# Editing an antibody Fv against ribosomal protein uL29

An exposed phenylalanine, flanked by glutamates and arginines, marks the middle of a helical site on large ribosomal subunit protein uL29 from Erysipelotrichia. A series of antibody Fv variants was ranked against that site.

Target sequence: MKINEVRELTTSELKEKLYSFKEQLFELRRKKAVGALDRGEDVTAVRKNIARVNLVIREREIEAEGK

Starting design: VH: EVQLVESGGGLVQPGGSLRLSCAASGFTYPPLYMNWVRQAPGKGLEWVGEIFKNGDTVTTHYAESVKGRFTISRDDSKNSLYLQMNSLKTEDTAVYYCARMPGHVSDDVDPEFNRAPWGQGTTVTVSS VL: DIVMTQTPLSLSVTPGQPASISCKSSQSLVDDEGVQFFNWVLQKPGQSPQRLIYEASRRDSGVPDRFSGSGSGTDFTLKISRVEAEDVGVYYCMQNLGGPTFGQGTKLEIK

Every structure and outcome here was computed from a predicted interface, and none was measured. Binder residues are marked HC (heavy chain) or LC (light chain) and numbered sequentially along each chain; unmarked residues are the target's.

In the starting model, the heavy chain covered the helix from Lys15 to Arg30, while the light chain met Arg29, Arg30, Lys32 and Arg47. Both touched the central Phe26. Each round was compared with the parent sequence, the best design up to that point.

## Round 1: HC Asn32, HC Glu52 and LC Tyr97

Asparagine in place of HC Leu32, glutamate in place of HC Phe52 and tyrosine in place of LC Leu97 were modeled together, and appeared to impair binding severely. HC Leu32 had rested on Tyr19, Ser20 and Glu23, HC Phe52 on Glu23 and Glu27, and LC Leu97 on Ala33. The variant could not be placed reliably. A carboxylate facing those glutamates was a plausible liability, but no edit was isolated.

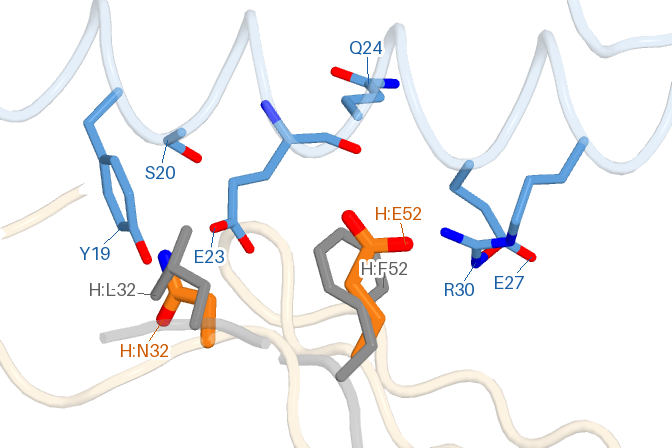
Glutamate in place of HC Phe52 and asparagine in place of HC Leu32 near Tyr19, Glu23 and Glu27, with old side chains gray, new ones orange and target residues blue. Here and below, any dashes link polar atoms that lie close in one sampled model; some don't hold up in repeat predictions, and the text doesn't count them.

## Round 2: HC Ile31

With isoleucine in place of HC Pro31, affinity in silico improved greatly over the parent sequence. The proline had only grazed Tyr19, and the isoleucine made no lasting contact, so the benefit was probably indirect, perhaps a resettling of CDR-H1. HC Tyr29 now met Tyr19, HC Pro30 met Glu16, and HC Arg100 formed a salt bridge with Glu23, although HC Leu32 lost its backbone hydrogen bond to Tyr19. The edit was carried forward.

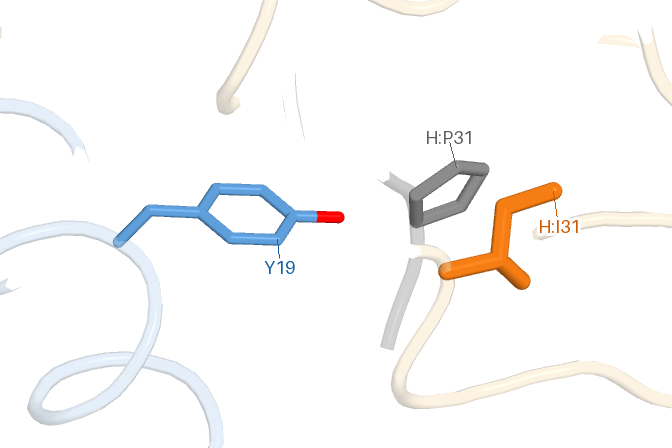
Isoleucine in place of HC Pro31, beside Tyr19.

## Round 3: HC Tyr52

Tyrosine in place of HC Phe52 weakened predicted binding. In the parent sequence, this CDR-H2 ring lay against Phe26 and Glu27. The tyrosine kept only Glu27, and HC Asn54 no longer packed against Gln24. Accommodating the hydroxyl may have displaced the ring, and the edit was dropped.

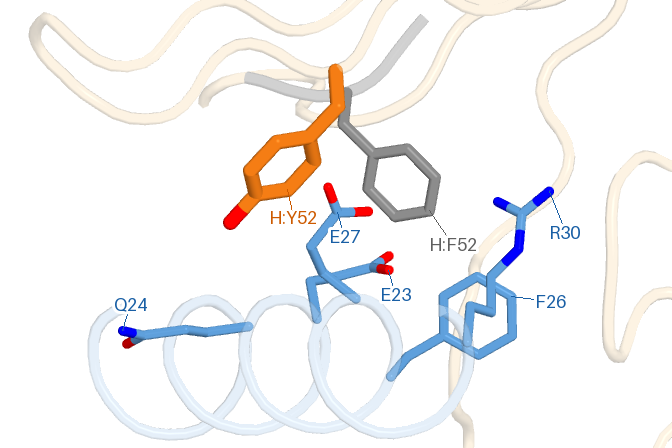
Tyrosine in place of HC Phe52, with Gln24, Phe26 and Glu27.

## Round 4: HC Asn108, LC Ser31 and LC Asp98

Asparagine in place of HC Asp108, serine in place of LC Asp31 and aspartate in place of LC Gly98 produced weaker computed binding. LC Ser31 gave up a salt bridge with Arg29, and LC Asp98 touched Val34 where the glycine backbone had bonded to Arg30. HC Asn108 gained a hydrogen bond to the target's Asn54. Losing the arginine contacts could explain the decline, though the edits were not separated.

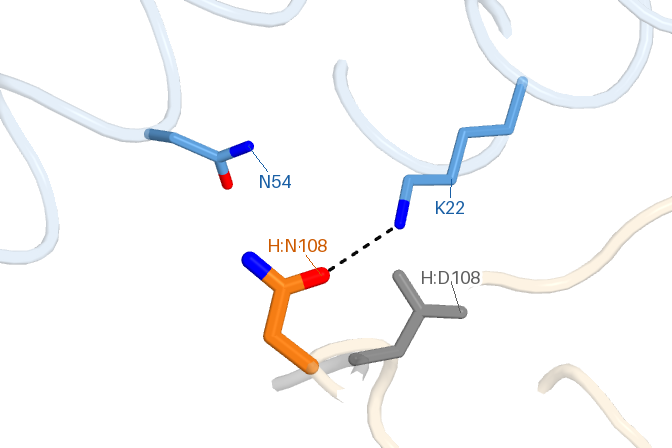
Asparagine in place of HC Asp108, with the target's Lys22 and Asn54.

## Round 5: HC Tyr54

Tyrosine in place of HC Asn54 was set against the parent sequence, and its predicted binding proved inferior. The asparagine had both touched Gln24 and hydrogen-bonded to it. The tyrosine kept the contact without the bond, suggesting that a compact amide suited this polar spot better.

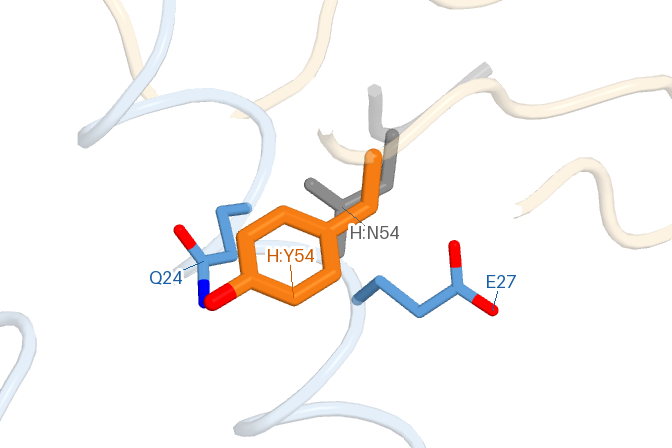
Tyrosine in place of HC Asn54, with Gln24 and Glu27.

## Round 6: LC Ser33

For serine in place of LC Glu33, the prediction was essentially no change in affinity. Salt bridges with Arg29 and Arg47 gave way to a hydrogen bond with Arg47. Exposed ion pairs often barely repay their cost in desolvation, which may have applied here. The glutamate stayed.

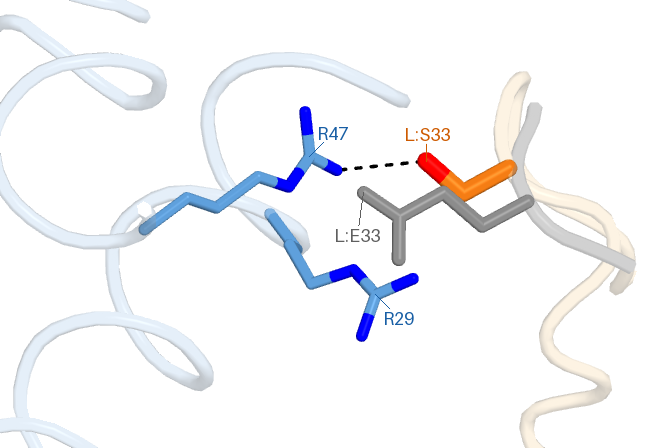
Serine in place of LC Glu33, with Arg29 and Arg47.

## Round 7: HC Tyr113

Tyrosine in place of HC Phe113, when modeled, appeared to leave binding unaffected. Either ring lay against Leu18, Tyr19 and Lys22. The hydroxyl added a hydrogen bond to the Lys15 backbone, perhaps merely replacing one to water, and the phenylalanine was retained.

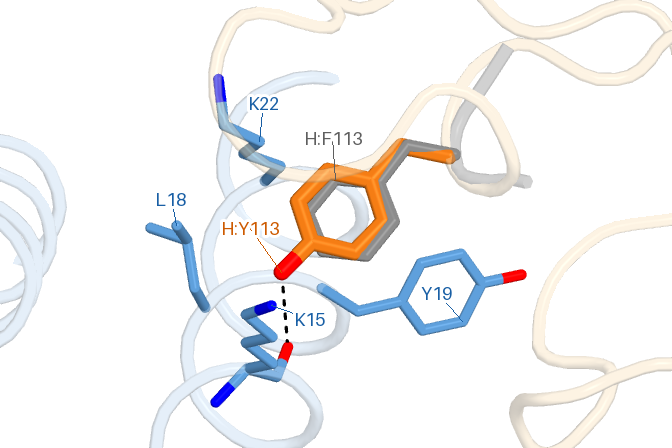
Tyrosine in place of HC Phe113, with Lys15, Leu18, Tyr19 and Lys22.

## Round 8: HC Thr100, LC Lys97 and LC Leu98

With threonine in place of HC Arg100, lysine in place of LC Leu97 and leucine in place of LC Gly98, affinity in silico declined sharply. The threonine reproduced neither the arginine's packing against Tyr19 nor its salt bridge with Glu23. Both new CDR-L3 residues reached Val34 but lacked the old backbone hydrogen bonds to Arg30. Either chain could have contributed to the loss.

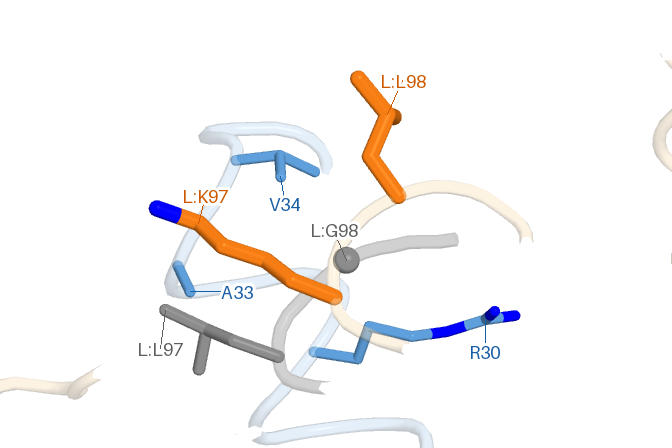
Lysine in place of LC Leu97 and leucine in place of LC Gly98, with Arg30, Ala33 and Val34.

## Round 9: HC Gly100

Glycine in place of HC Arg100 greatly weakened predicted binding. This position's contacts with Tyr19 and Glu23 vanished again, now without accompanying edits, and gains elsewhere, including HC His104 against Phe26, did not compensate. A long, positive side chain seemed well suited to a tyrosine ring with an acidic neighbor, though glycine may also have loosened CDR-H3.

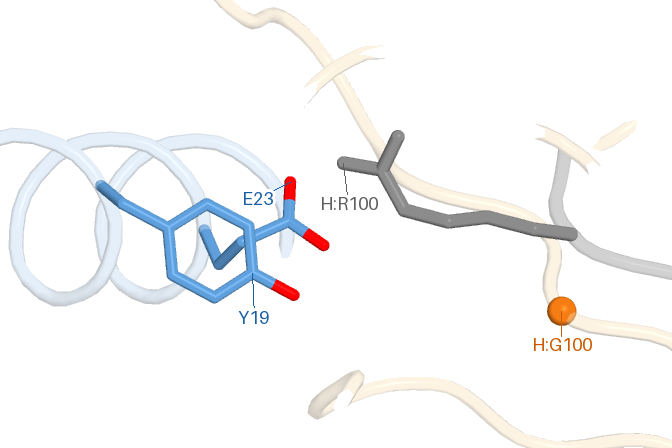
Glycine in place of HC Arg100, with Tyr19 and Glu23.

## Round 10: HC Ser33, HC Tyr52 and HC Pro100

Serine in place of HC Tyr33, tyrosine in place of HC Phe52 and proline in place of HC Arg100 produced much weaker computed binding. Both aromatic positions lost Phe26, the proline held neither Tyr19 nor Glu23, and the Fv shifted on the target. This agreed with rounds 3 and 9 but left the serine's share unknown.

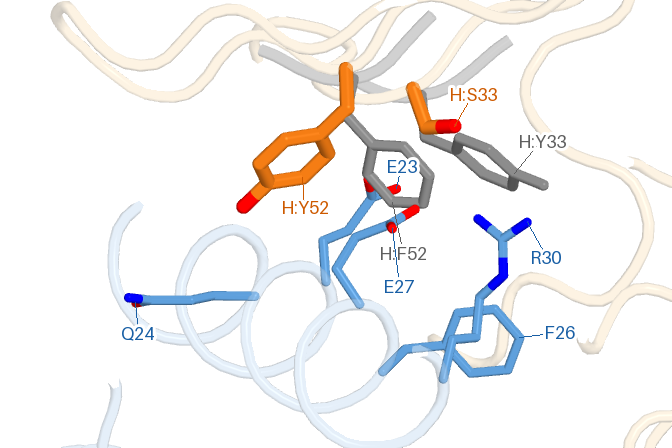
Tyrosine in place of HC Phe52 and serine in place of HC Tyr33, with Glu23, Phe26 and Glu27.

## Round 11: HC Gly104, LC Leu35 and LC Arg100

Glycine in place of HC His104, leucine in place of LC Val35 and arginine in place of LC Pro100 were set against the parent sequence, and predicted binding proved superior. The valine had touched only Arg29, whereas the longer leucine also reached Phe26. HC position 104 remained marginal, and LC Arg100 sat near the like-charged Arg30. Elsewhere, HC Tyr33 gained a hydrogen bond to Glu27, while HC Arg100 lost its salt bridge with Glu23. Better burial of Phe26 may have helped, but no edit could be credited alone. All three entered the parent sequence.

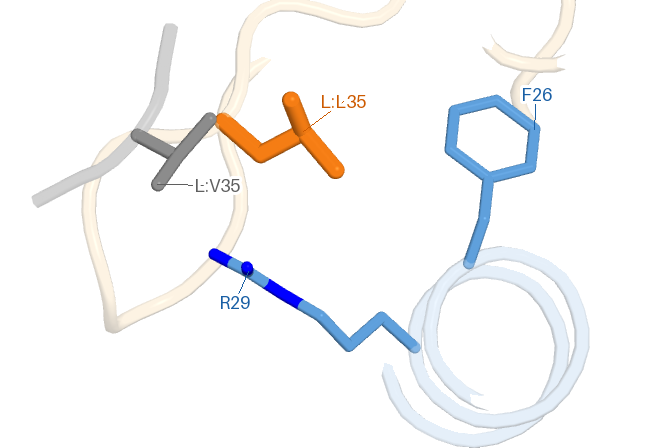
Leucine in place of LC Val35, with Phe26 and Arg29.

## Round 12: HC Tyr103, HC Tyr113 and LC Gln34

For tyrosine in place of HC Gly103, tyrosine in place of HC Phe113 and glutamine in place of LC Gly34, the prediction was a loss of affinity. HC Tyr103 reached Phe26 but lacked the glycine's backbone hydrogen bond to Glu23, and HC Asp108 lost its salt bridge with Lys22. LC Gln34 only brushed Arg29, and HC Tyr113 bonded to the Lys15 backbone, as it had harmlessly in round 7. That made HC Tyr103 the likeliest cause, though an unproven one.

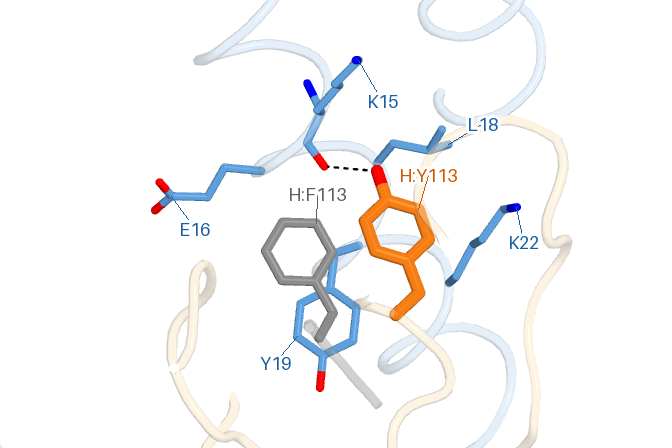
Tyrosine in place of HC Phe113, with Lys15, Glu16, Leu18, Tyr19 and Lys22.

## Round 13: HC Pro32, HC Arg33 and HC Tyr52

Proline in place of HC Leu32, arginine in place of HC Tyr33 and tyrosine in place of HC Phe52 were modeled together, and appeared to leave binding about the same. The arginine traded contact with Phe26 for salt bridges with Glu23 and Glu27. The proline lost Ser20, and HC Tyr52 added a hydrogen bond to the Gln24 backbone. Gains and losses may have canceled, and the parent sequence stood.

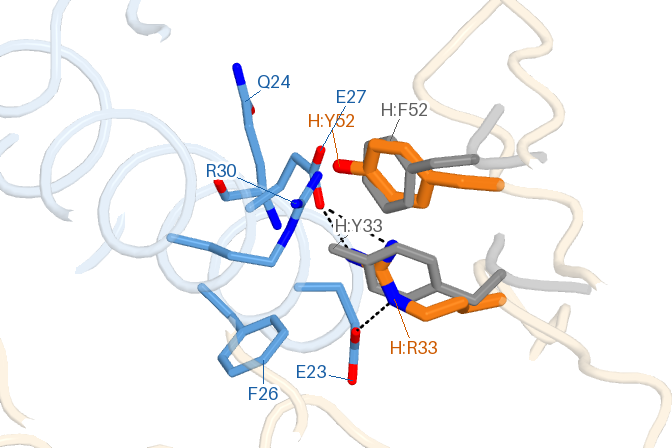
Arginine in place of HC Tyr33 and tyrosine in place of HC Phe52, with Glu23, Gln24, Phe26 and Glu27.

## Round 14: HC Gly108

With glycine in place of HC Asp108, affinity in silico was on par with the parent sequence. The salt bridge with Lys22 disappeared, but the HC Asp107 backbone picked up that lysine, possibly compensating. The edit was not kept.

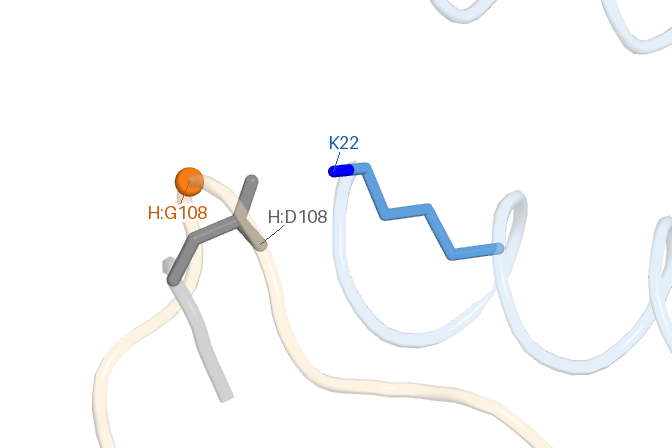
Glycine in place of HC Asp108, beside Lys22.

## Round 15: HC Lys52, HC Met100 and LC Gln37

Lysine in place of HC Phe52, methionine in place of HC Arg100 and glutamine in place of LC Phe37 severely weakened predicted binding. HC Phe52 had covered Glu23 and Glu27, HC Arg100 had hydrogen-bonded to Tyr19, and LC Phe37 had lain against Phe26, Arg29 and Arg30. The variant gave no trustworthy complex, so its contacts could not explain the loss.

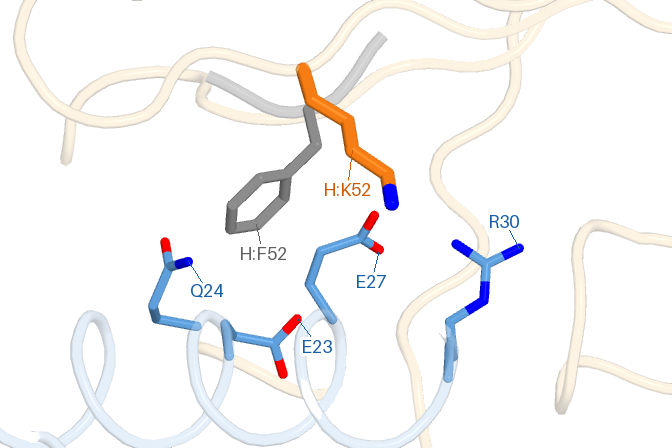
Lysine in place of HC Phe52, laid onto the earlier design's pose, with Glu23, Gln24, Glu27 and Arg30.

## The final design

The best design, predicted to bind far better than the start, carried HC Ile31 from round 2 and HC Gly104, LC Leu35 and LC Arg100 from round 11.

Final sequence: VH: EVQLVESGGGLVQPGGSLRLSCAASGFTYPILYMNWVRQAPGKGLEWVGEIFKNGDTVTTHYAESVKGRFTISRDDSKNSLYLQMNSLKTEDTAVYYCARMPGGVSDDVDPEFNRAPWGQGTTVTVSS VL: DIVMTQTPLSLSVTPGQPASISCKSSQSLVDDEGLQFFNWVLQKPGQSPQRLIYEASRRDSGVPDRFSGSGSGTDFTLKISRVEAEDVGVYYCMQNLGGRTFGQGTKLEIK

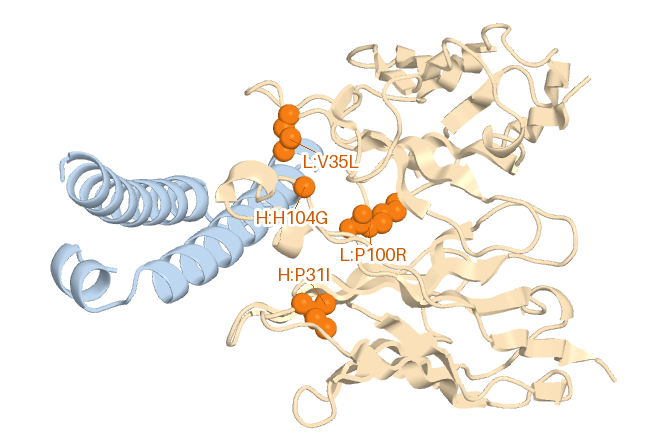
The final complex, with the target pale blue, the binder pale orange and side chains that differ from the start as orange spheres.

## What this target wants from a binder

The predictions favored arginine at HC 100, beside Tyr19. Every variant replacing it fared far worse, although its salt bridge with Glu23 seemed dispensable. Around Phe26 and Glu27 they favored an aromatic and aliphatic cover of HC Tyr33, HC Phe52, LC Leu35 and LC Phe37, of which only HC Phe52 was tested alone. They also preferred isoleucine to proline at HC 31, and asparagine to tyrosine at HC 54, facing Gln24.

On the basic side, the favored designs kept LC Asp31 against Arg29 and the CDR-L3 backbone against Arg30. Peripheral positions were more forgiving, accepting serine at LC 33, glycine at HC 108 and tyrosine at HC 113. The predictions argued against tyrosine alone at HC 52 and, from combined edits only, against a charge there or larger residues in place of HC Gly103 and LC Gly98.